Shaping a nanobody against a colicin immunity domain

A tyrosine set between glutamates in an acidic loop is the landmark of this site, which continues onto the neighbouring helices. The target is a colicin immunity domain-containing protein from Gammaproteobacteria, and the binder is a nanobody. Every structure and outcome here comes from computation, and none has been measured.

Target sequence: MSVLLLRFAKSFAVGRLSAVVFSEAYIELWKIARDKGLLFADAPVLSECLSSIFCAADMYCGDDELREEYEFNDEQLRSEVFRVLQVVESN

Starting nanobody: QVQLQESGGGLVQAGGSLRLSCAASGRTGSIEKMGWFRQAPGKEREFVATVFFFSGRIVYADFVKGRFTLSRDNAKNMVYLQMNSLKPEDTAVYYCGAKAKIKSGSRRRSKRYWGQGTQVTVSS

Computed backbone of the complex, before any changes:
């Protein structure tokens, strides 16, 4: 499951998915993996990466009129996911 | 729809404490985030604190500086704002706010909901 989440995030980072589709799907997949105990054995770097992406997706708001200053727009989400993935891929 | 009801406001001396409560009802399963904003007379509504329901992350405005603590009752769709070390400049109407997904035709969109507000008055 963790590899699936990572590959899904990589697809978003390179532009294959919209921010709306990615954020909604990633949140659900992460919760399923957590509830089934499939994230328990992840190495600390991977665990931190997947949870950081989950938090970023949760802070995303795609509606310009509803978005608060502390929430991410499409580009901010994509940049944050890309940044977090670079940490894992360097290790 | 989501309905929000605040409680816990009142008059308190500077340095005192208050605990605000916000109860959500209606389609509460669609709530994505919930929190507190405030509006003082003649000023714009400003952000105080929000909890993101899926991650559990809490974000505070800079002026809070550890004086306020947001907490959530997972079972009851309630959020609380514990306000300590209150100052006269904290005087405002405090609004509970939530963002929730709604179905608009064949599309899912987010909508913002507000409570009626609760007055907090801090005397010097």
């Amino acid at each position: 499951m963790s590899v699936l989440l990572l590959r899904f995030a990589k697809s978003f980072a390179v532009g294959r998915l919209s921010a709306v589709v990615f954020s909604e799907a990633y949140i659900e997949l992460w919760k399923i993996a957590r509830d089934k105990g499939l994230l328990f054995a992840d190495a600390p770097v991977l665990s931190e990466c997947l949870s950081s992406i989950f938090c970023a997706a949760d802070m995303y708001c795609g509606d310009d009129e509803l978005r608060e200053e502390y929430e991410f727009n499409d580009e901010q989400l994509r940049s944050e996911v890309f940044r977090v993935l670079q940490v894992v891929e360097s290790n | 729809q989501v309905q929000l009801q605040e409680s816990g406001g009142g008059l308190v001396q500077a340095g005192g404490s208050l605990r605000l409560s916000c109860a959500a009802s209606g389609r509460t399963g669609s709530i994505e985030k919930m929190g507190w904003f405030r509006q003082a007379p003649g000023k714009e509504r400003e952000f105080v604190a929000t909890v993101f329901f899926f991650s559990g992350r809490i974000v505070y405005a800079d002026f809070v500086k550890g004086r306020f603590t947001l907490s959530r009752d997972n079972a009851k769709n309630m959020v609380y704002l514990q306000m300590n070390s209150l100052k006269p400049e904290d005087t405002a109407v405090y609004y509970c706010g939530a963002k929730a997904k709604i179905k608009s035709g064949s599309r899912r969109r987010s909508k913002r909901y507000w409570g009626q507000g609760t007055q907090v008055t801090v005397s010097s």

Numbering is sequential along each chain, with no antibody scheme. The tyrosine is target Y70, and binder F47, T50, F52 and V59 gather around it. Binder K33, K99 and R112 pair with the flanking glutamates, while CDR2 lies across a helical patch formed by target F54, C55, D58 and M59. Each round modifies the working design, meaning the best one so far.

Round 1 is R112L in CDR3. The arginine forms a salt bridge with target E68, rests against target L66 and hydrogen bonds to its backbone. With R112L, the predicted complex seems far more loosely bound, and the starting design stays. No reliable pose emerges. Leucine offers neither a charge nor a side-chain hydrogen bond donor, so the likely cause is a lost polar grip on the loop.

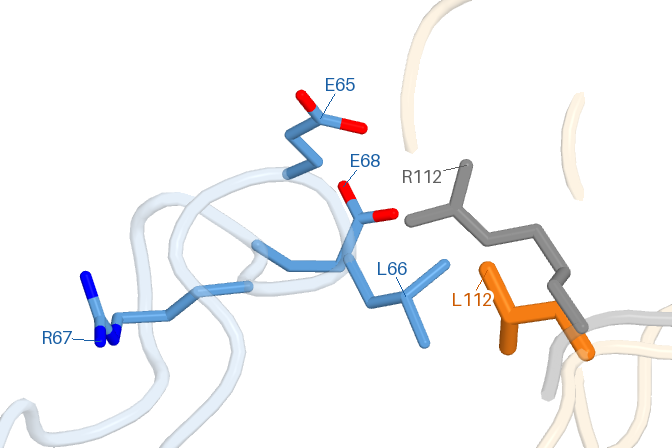
R112L beside target E65, L66, R67 and E68, with the old side chain gray, the new one orange and target residues blue. Here and below, any dashes link polar atoms that lie close in one sampled model; the text follows the consensus of the predictions, so the two can differ.

Round 2 makes F54A in CDR2, where the binder's phenylalanine leans on the target's own F54 and on D58, with a backbone hydrogen bond to the latter. According to the prediction, F54A makes the binder better at holding the target, and it is carried forward. Alanine keeps only the contact with target F54, and binder K99 loses its bonds to target L66 and E71. These losses do not explain a gain, though the large ring may have been crowding the helix.

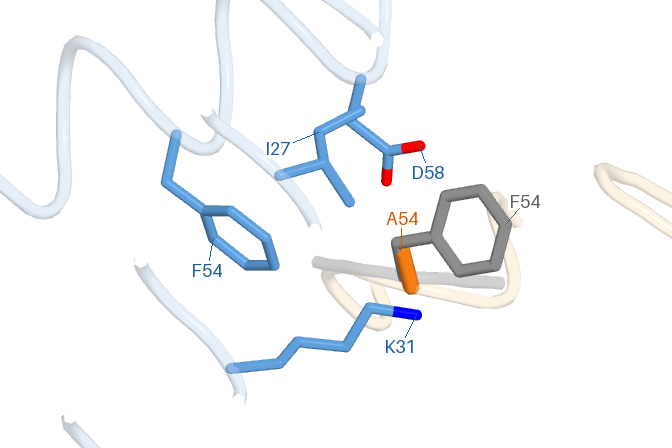
The binder's F54A replacement, with target I27, K31, F54 and D58.

Round 3 tries R108N, at a CDR3 arginine that only grazes target V20 and E24. R108N has essentially no effect on predicted binding, so the working design keeps arginine. Asparagine still brushes E24, and such a marginal contact presumably leaves little to lose.

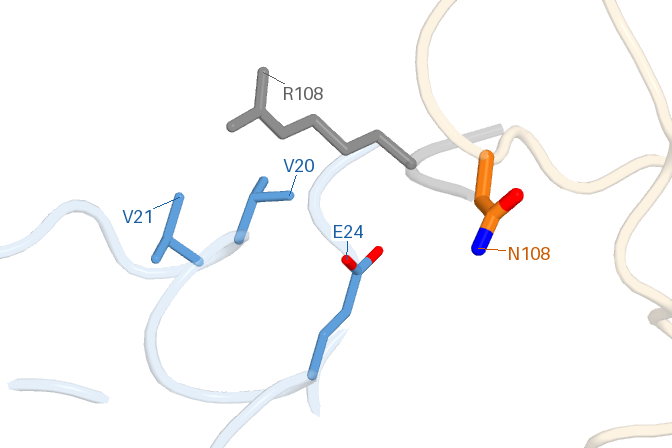
R108N with target V20, V21 and E24.

Round 4 is S55N in CDR2. The serine sits against target F54 and D58, hydrogen bonding to D58 through both backbone and side chain. The expected effect on affinity is detrimental, and serine stays. The nanobody shifts, with asparagine touching target W30 and bonding to target S51. Binder K33 trades target E71 for D58, binder F37 moves from target E68 to Y70, binder T50 leaves Y70, and binder E32 comes close to the like-charged D58. Asparagine probably cannot fit where serine does, and the alternative arrangement appears poorer.

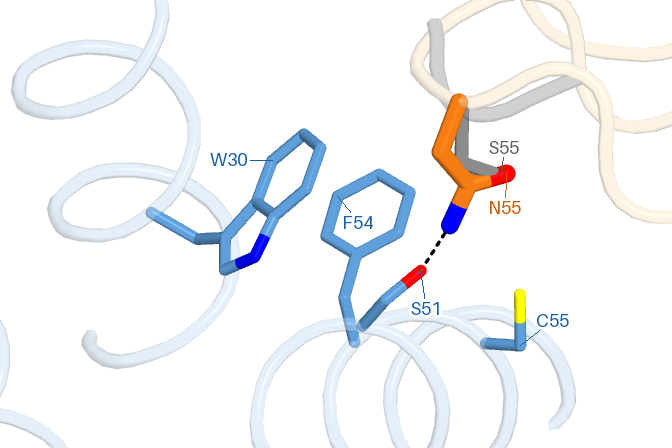
S55N with target W30, S51, F54 and C55, the old binder laid onto the new pose.

Round 5 combines V59M, at a CDR2 valine touching target Y70, with R112L, at the arginine holding target L66 and E68. With both replacements, the modelled complex seems much more loosely bound, and neither is kept. The binder cannot be placed with confidence. R112L did similar damage alone, so this says little about methionine.

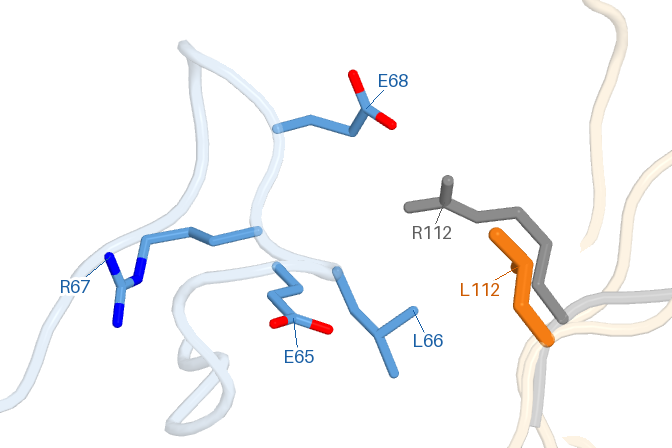
The R112L replacement of this pair, with target E65, L66, R67 and E68.

Round 6 makes S55W, at the serine that lies against target F54 and bonds to target D58. The prediction has S55W making the binder far worse at holding the target, and it is dropped. There is no trustworthy pose to inspect. A plausible reading is that the indole is too bulky for this close approach to the helix, and it also removes the hydroxyl that serves D58.

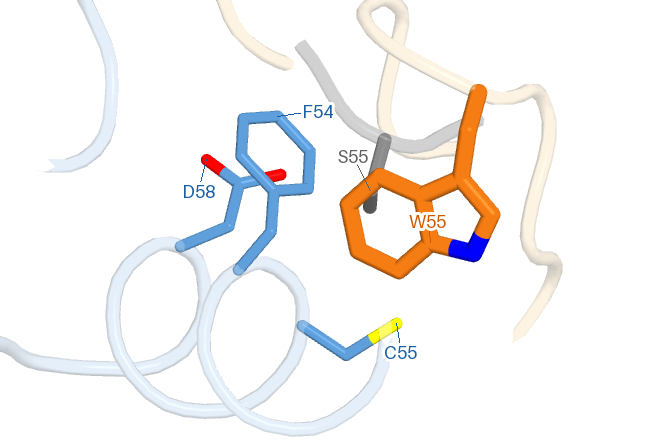
S55W with target F54, C55 and D58.

Round 7 is R57V, at a CDR2 arginine that lies against target M59 without forming a salt bridge. R57V improves predicted binding and joins F54A in the working design. Valine settles against target C55, and binder A54 gains a backbone hydrogen bond to target D58. Although the site is acidic overall, this cysteine and methionine patch is nonpolar, and a compact hydrophobic side chain probably lets CDR2 seat better on it.

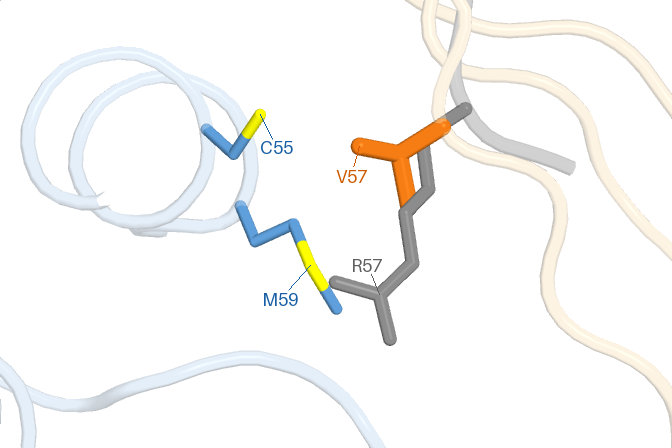
R57V with target C55 and M59.

Round 8 tries F52N. This CDR2 phenylalanine spans helix and loop, contacting target D58, M59, Y70 and E71. The computed effect on affinity is strongly detrimental, so phenylalanine remains. The variant finds no convincing pose. A small polar amide most likely cannot fill the space that the ring occupies in the middle of the interface.

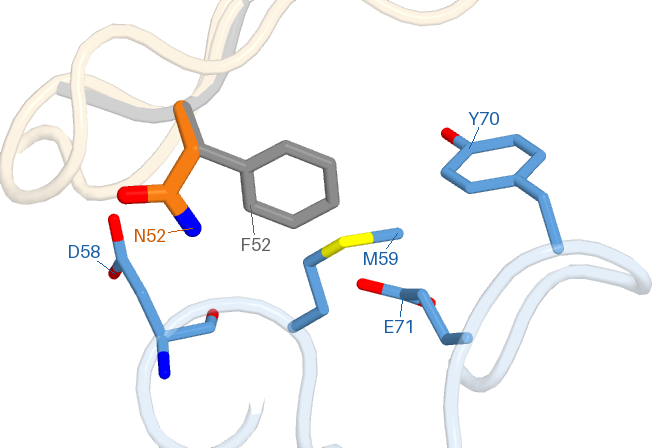
F52N laid onto the earlier design's pose, with target D58, M59, Y70 and E71.

Round 9 makes F52Y, at the same ring between the target's helix and loop. With F52Y, the predicted complex seems about as tightly bound, and the working design is unchanged. Tyrosine preserves the ring's contacts and adds a hydrogen bond to target E71, but binder K33 loses a hydrogen bond to target Y70 and binder F37 leaves target E68. These changes may cancel. Together with round 8, this suggests that the aromatic ring is what matters.

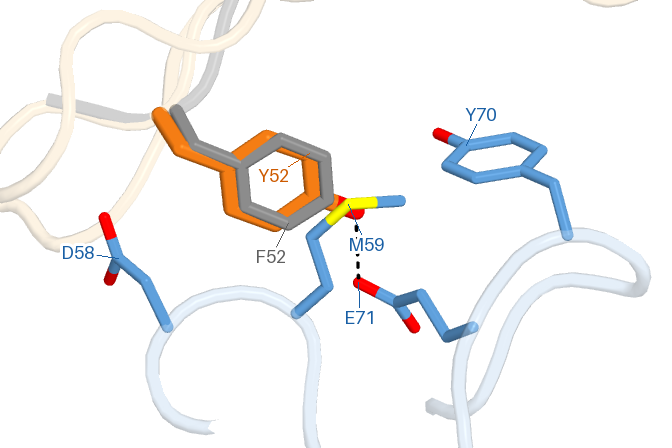
F52Y with target D58, M59, Y70 and E71.

Round 10 pairs S55G with V59G. The serine now touches target F54, C55 and D58 and still bonds to D58, while the valine rests on target Y70. According to the prediction, the pair makes the binder much worse at holding the target, and both are discarded. No dependable pose results. Glycines remove side-chain contacts and may make CDR2 floppier, but their shares in the loss cannot be separated.

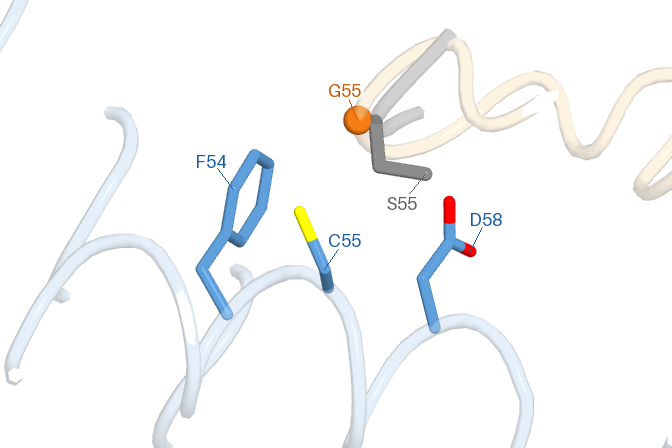
S55G laid onto the earlier design's pose, with target F54, C55 and D58.

Round 11 changes neighbours in CDR2, G56D and V57L. The glycine skims target D58, and the valine contacts target C55. Together they greatly weaken predicted binding and are not kept. Aspartate finds no steady partner, while leucine lies against target M59 instead of C55. A carboxylate near D58 may be repelled, the turn may need glycine, or leucine may fit less well; this round does not distinguish among them.

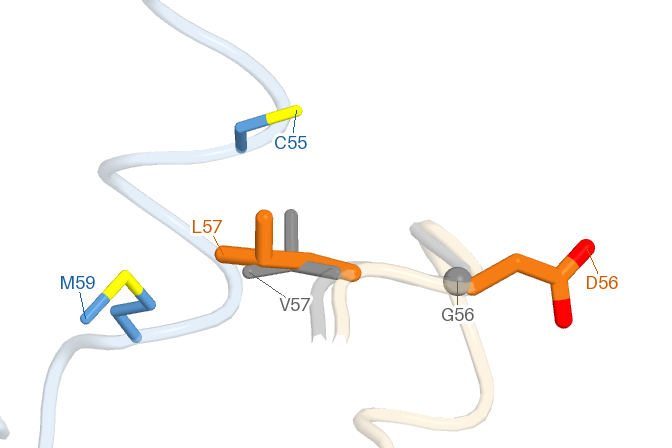
G56D and V57L with target C55 and M59.

Round 12 is R108E, at an arginine that now rests against target V20. The expected effect on affinity is detrimental, and arginine stays. Glutamate makes only glancing contact with target E24, although binder K99 recovers its salt bridge to target E71. Since neutral asparagine was tolerated earlier, repulsion from E24 is a likelier explanation than the loss of arginine itself.

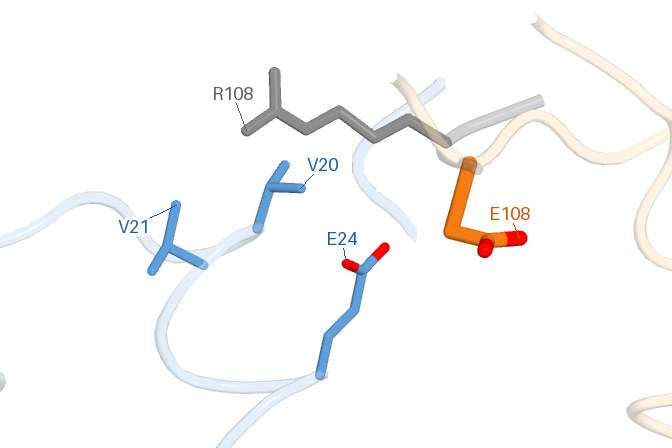
R108E with target V20, V21 and E24.

Round 13 makes T50Y, at a CDR2 threonine tucked against target Y70. With T50Y, the modelled complex seems far more loosely bound, so threonine is retained. The pose is too uncertain to read contacts from. I suspect that a second large ring takes up the room that Y70 needs.

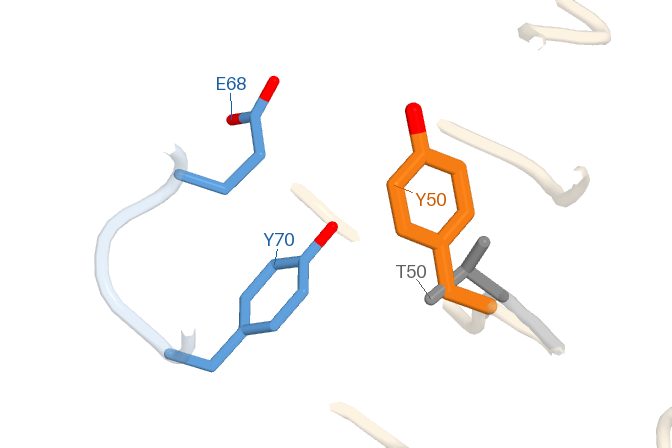
T50Y with target E68 and Y70.

Round 14 combines S110G and R112L in CDR3. The serine lightly touches target L66, while the arginine bonds to that residue's backbone and pairs with target E68. The prediction leaves this binder far worse at holding the target, and neither replacement survives. Glycine still grazes L66 and leucine lies against it, but the hydrogen bond and salt bridge are gone. S110G is not tested alone, yet the result fits round 1 and suggests that nonpolar contact at binder position 112 is insufficient.

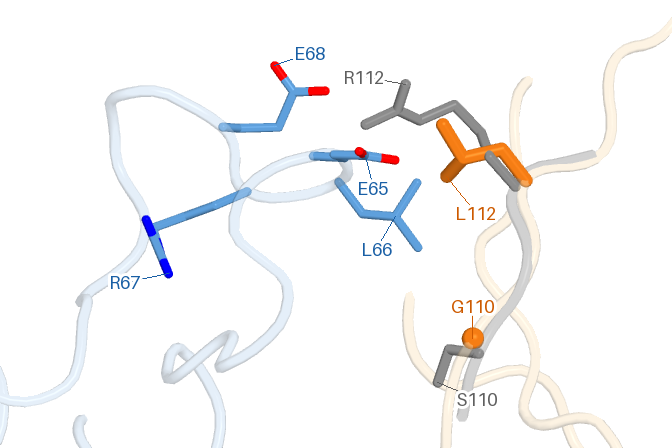
S110G and R112L with target E65, L66, R67 and E68.

Round 16 follows a further test of the CDR2 serine, round 15, which makes S55K where serine contacts target F54 and C55 and bonds to target D58. S55K sharply weakens predicted binding and is set aside. No credible pose is found. Lysine could in principle pair with D58, but as with asparagine and tryptophan, the position probably lacks room for it.

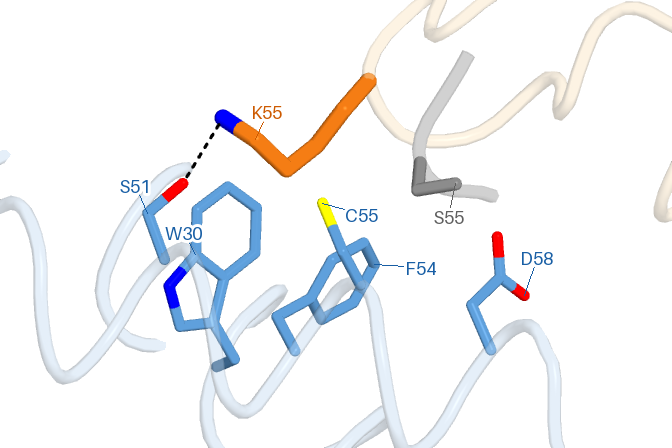
S55K with target W30, S51, F54, C55 and D58.

Round 16 pairs K99R with K111A in CDR3. In the working design, K99 only brushes target Y60, C61, L66 and E71, and K111 just reaches L66. The predicted effect on affinity is beneficial, and both are carried forward. Arginine lies against target C61 and L66 and forms a salt bridge with E71, while alanine remains at the edge of L66. Arginine's longer reach and broad charged group offer a plausible explanation, but neither replacement is tested alone, so the credit belongs to the pair.

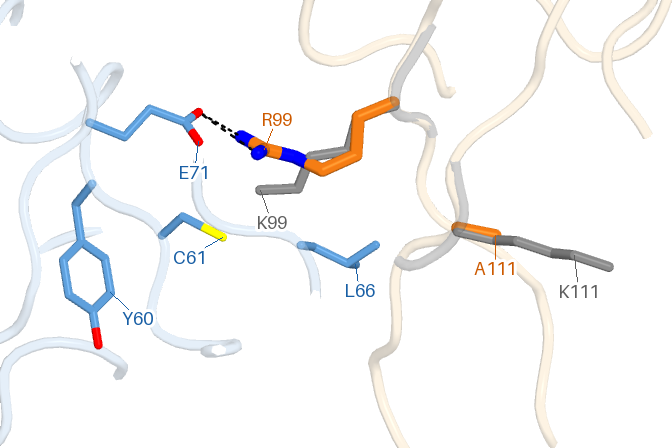
K99R and K111A with target Y60, C61, L66 and E71.

The best design overall carries F54A, R57V, K99R and K111A. It is predicted to bind far better than the starting nanobody, and its interface is modelled with confidence.

Final nanobody: QVQLQESGGGLVQAGGSLRLSCAASGRTGSIEKMGWFRQAPGKEREFVATVFFASGVIVYADFVKGRFTLSRDNAKNMVYLQMNSLKPEDTAVYYCGARAKIKSGSRRRSARYWGQGTQVTVSS

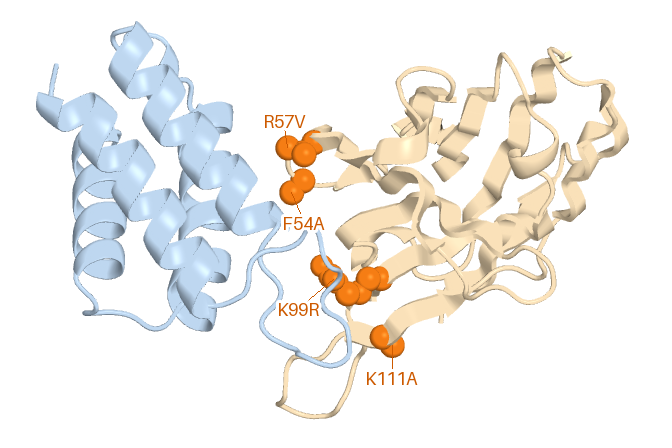
The whole final complex, with the target pale blue, the binder pale orange and the side chains that differ from the start as orange spheres.

The predictions favor a binder that cradles target Y70 and meets the glutamates beside it with positive charge. The cradle consists of binder F47, T50, F52 and V59, with a small side chain preferred at 50 and an aromatic ring, phenylalanine or tyrosine, at 52. Binder R112 holds target E68 and the L66 backbone, while binder K33 and R99, the latter favored together with A111, pair with target E71.

Against the helix, the predictions favor compact binder residues: alanine at 54, serine at 55 to hydrogen bond with target D58, and valine at 57 on target C55 and M59. Binder position 108 is more forgiving, accepting asparagine even though its arginine ends up paired with target E24. The binder changes to avoid are enlarging 50 or 55, removing the ring at 52, exchanging the arginine at 112 for a nonpolar residue and putting an acid at 108. Glycines at 55 and 59, and aspartate at 56 with leucine at 57, are also disfavored, though the evidence covers them only as pairs.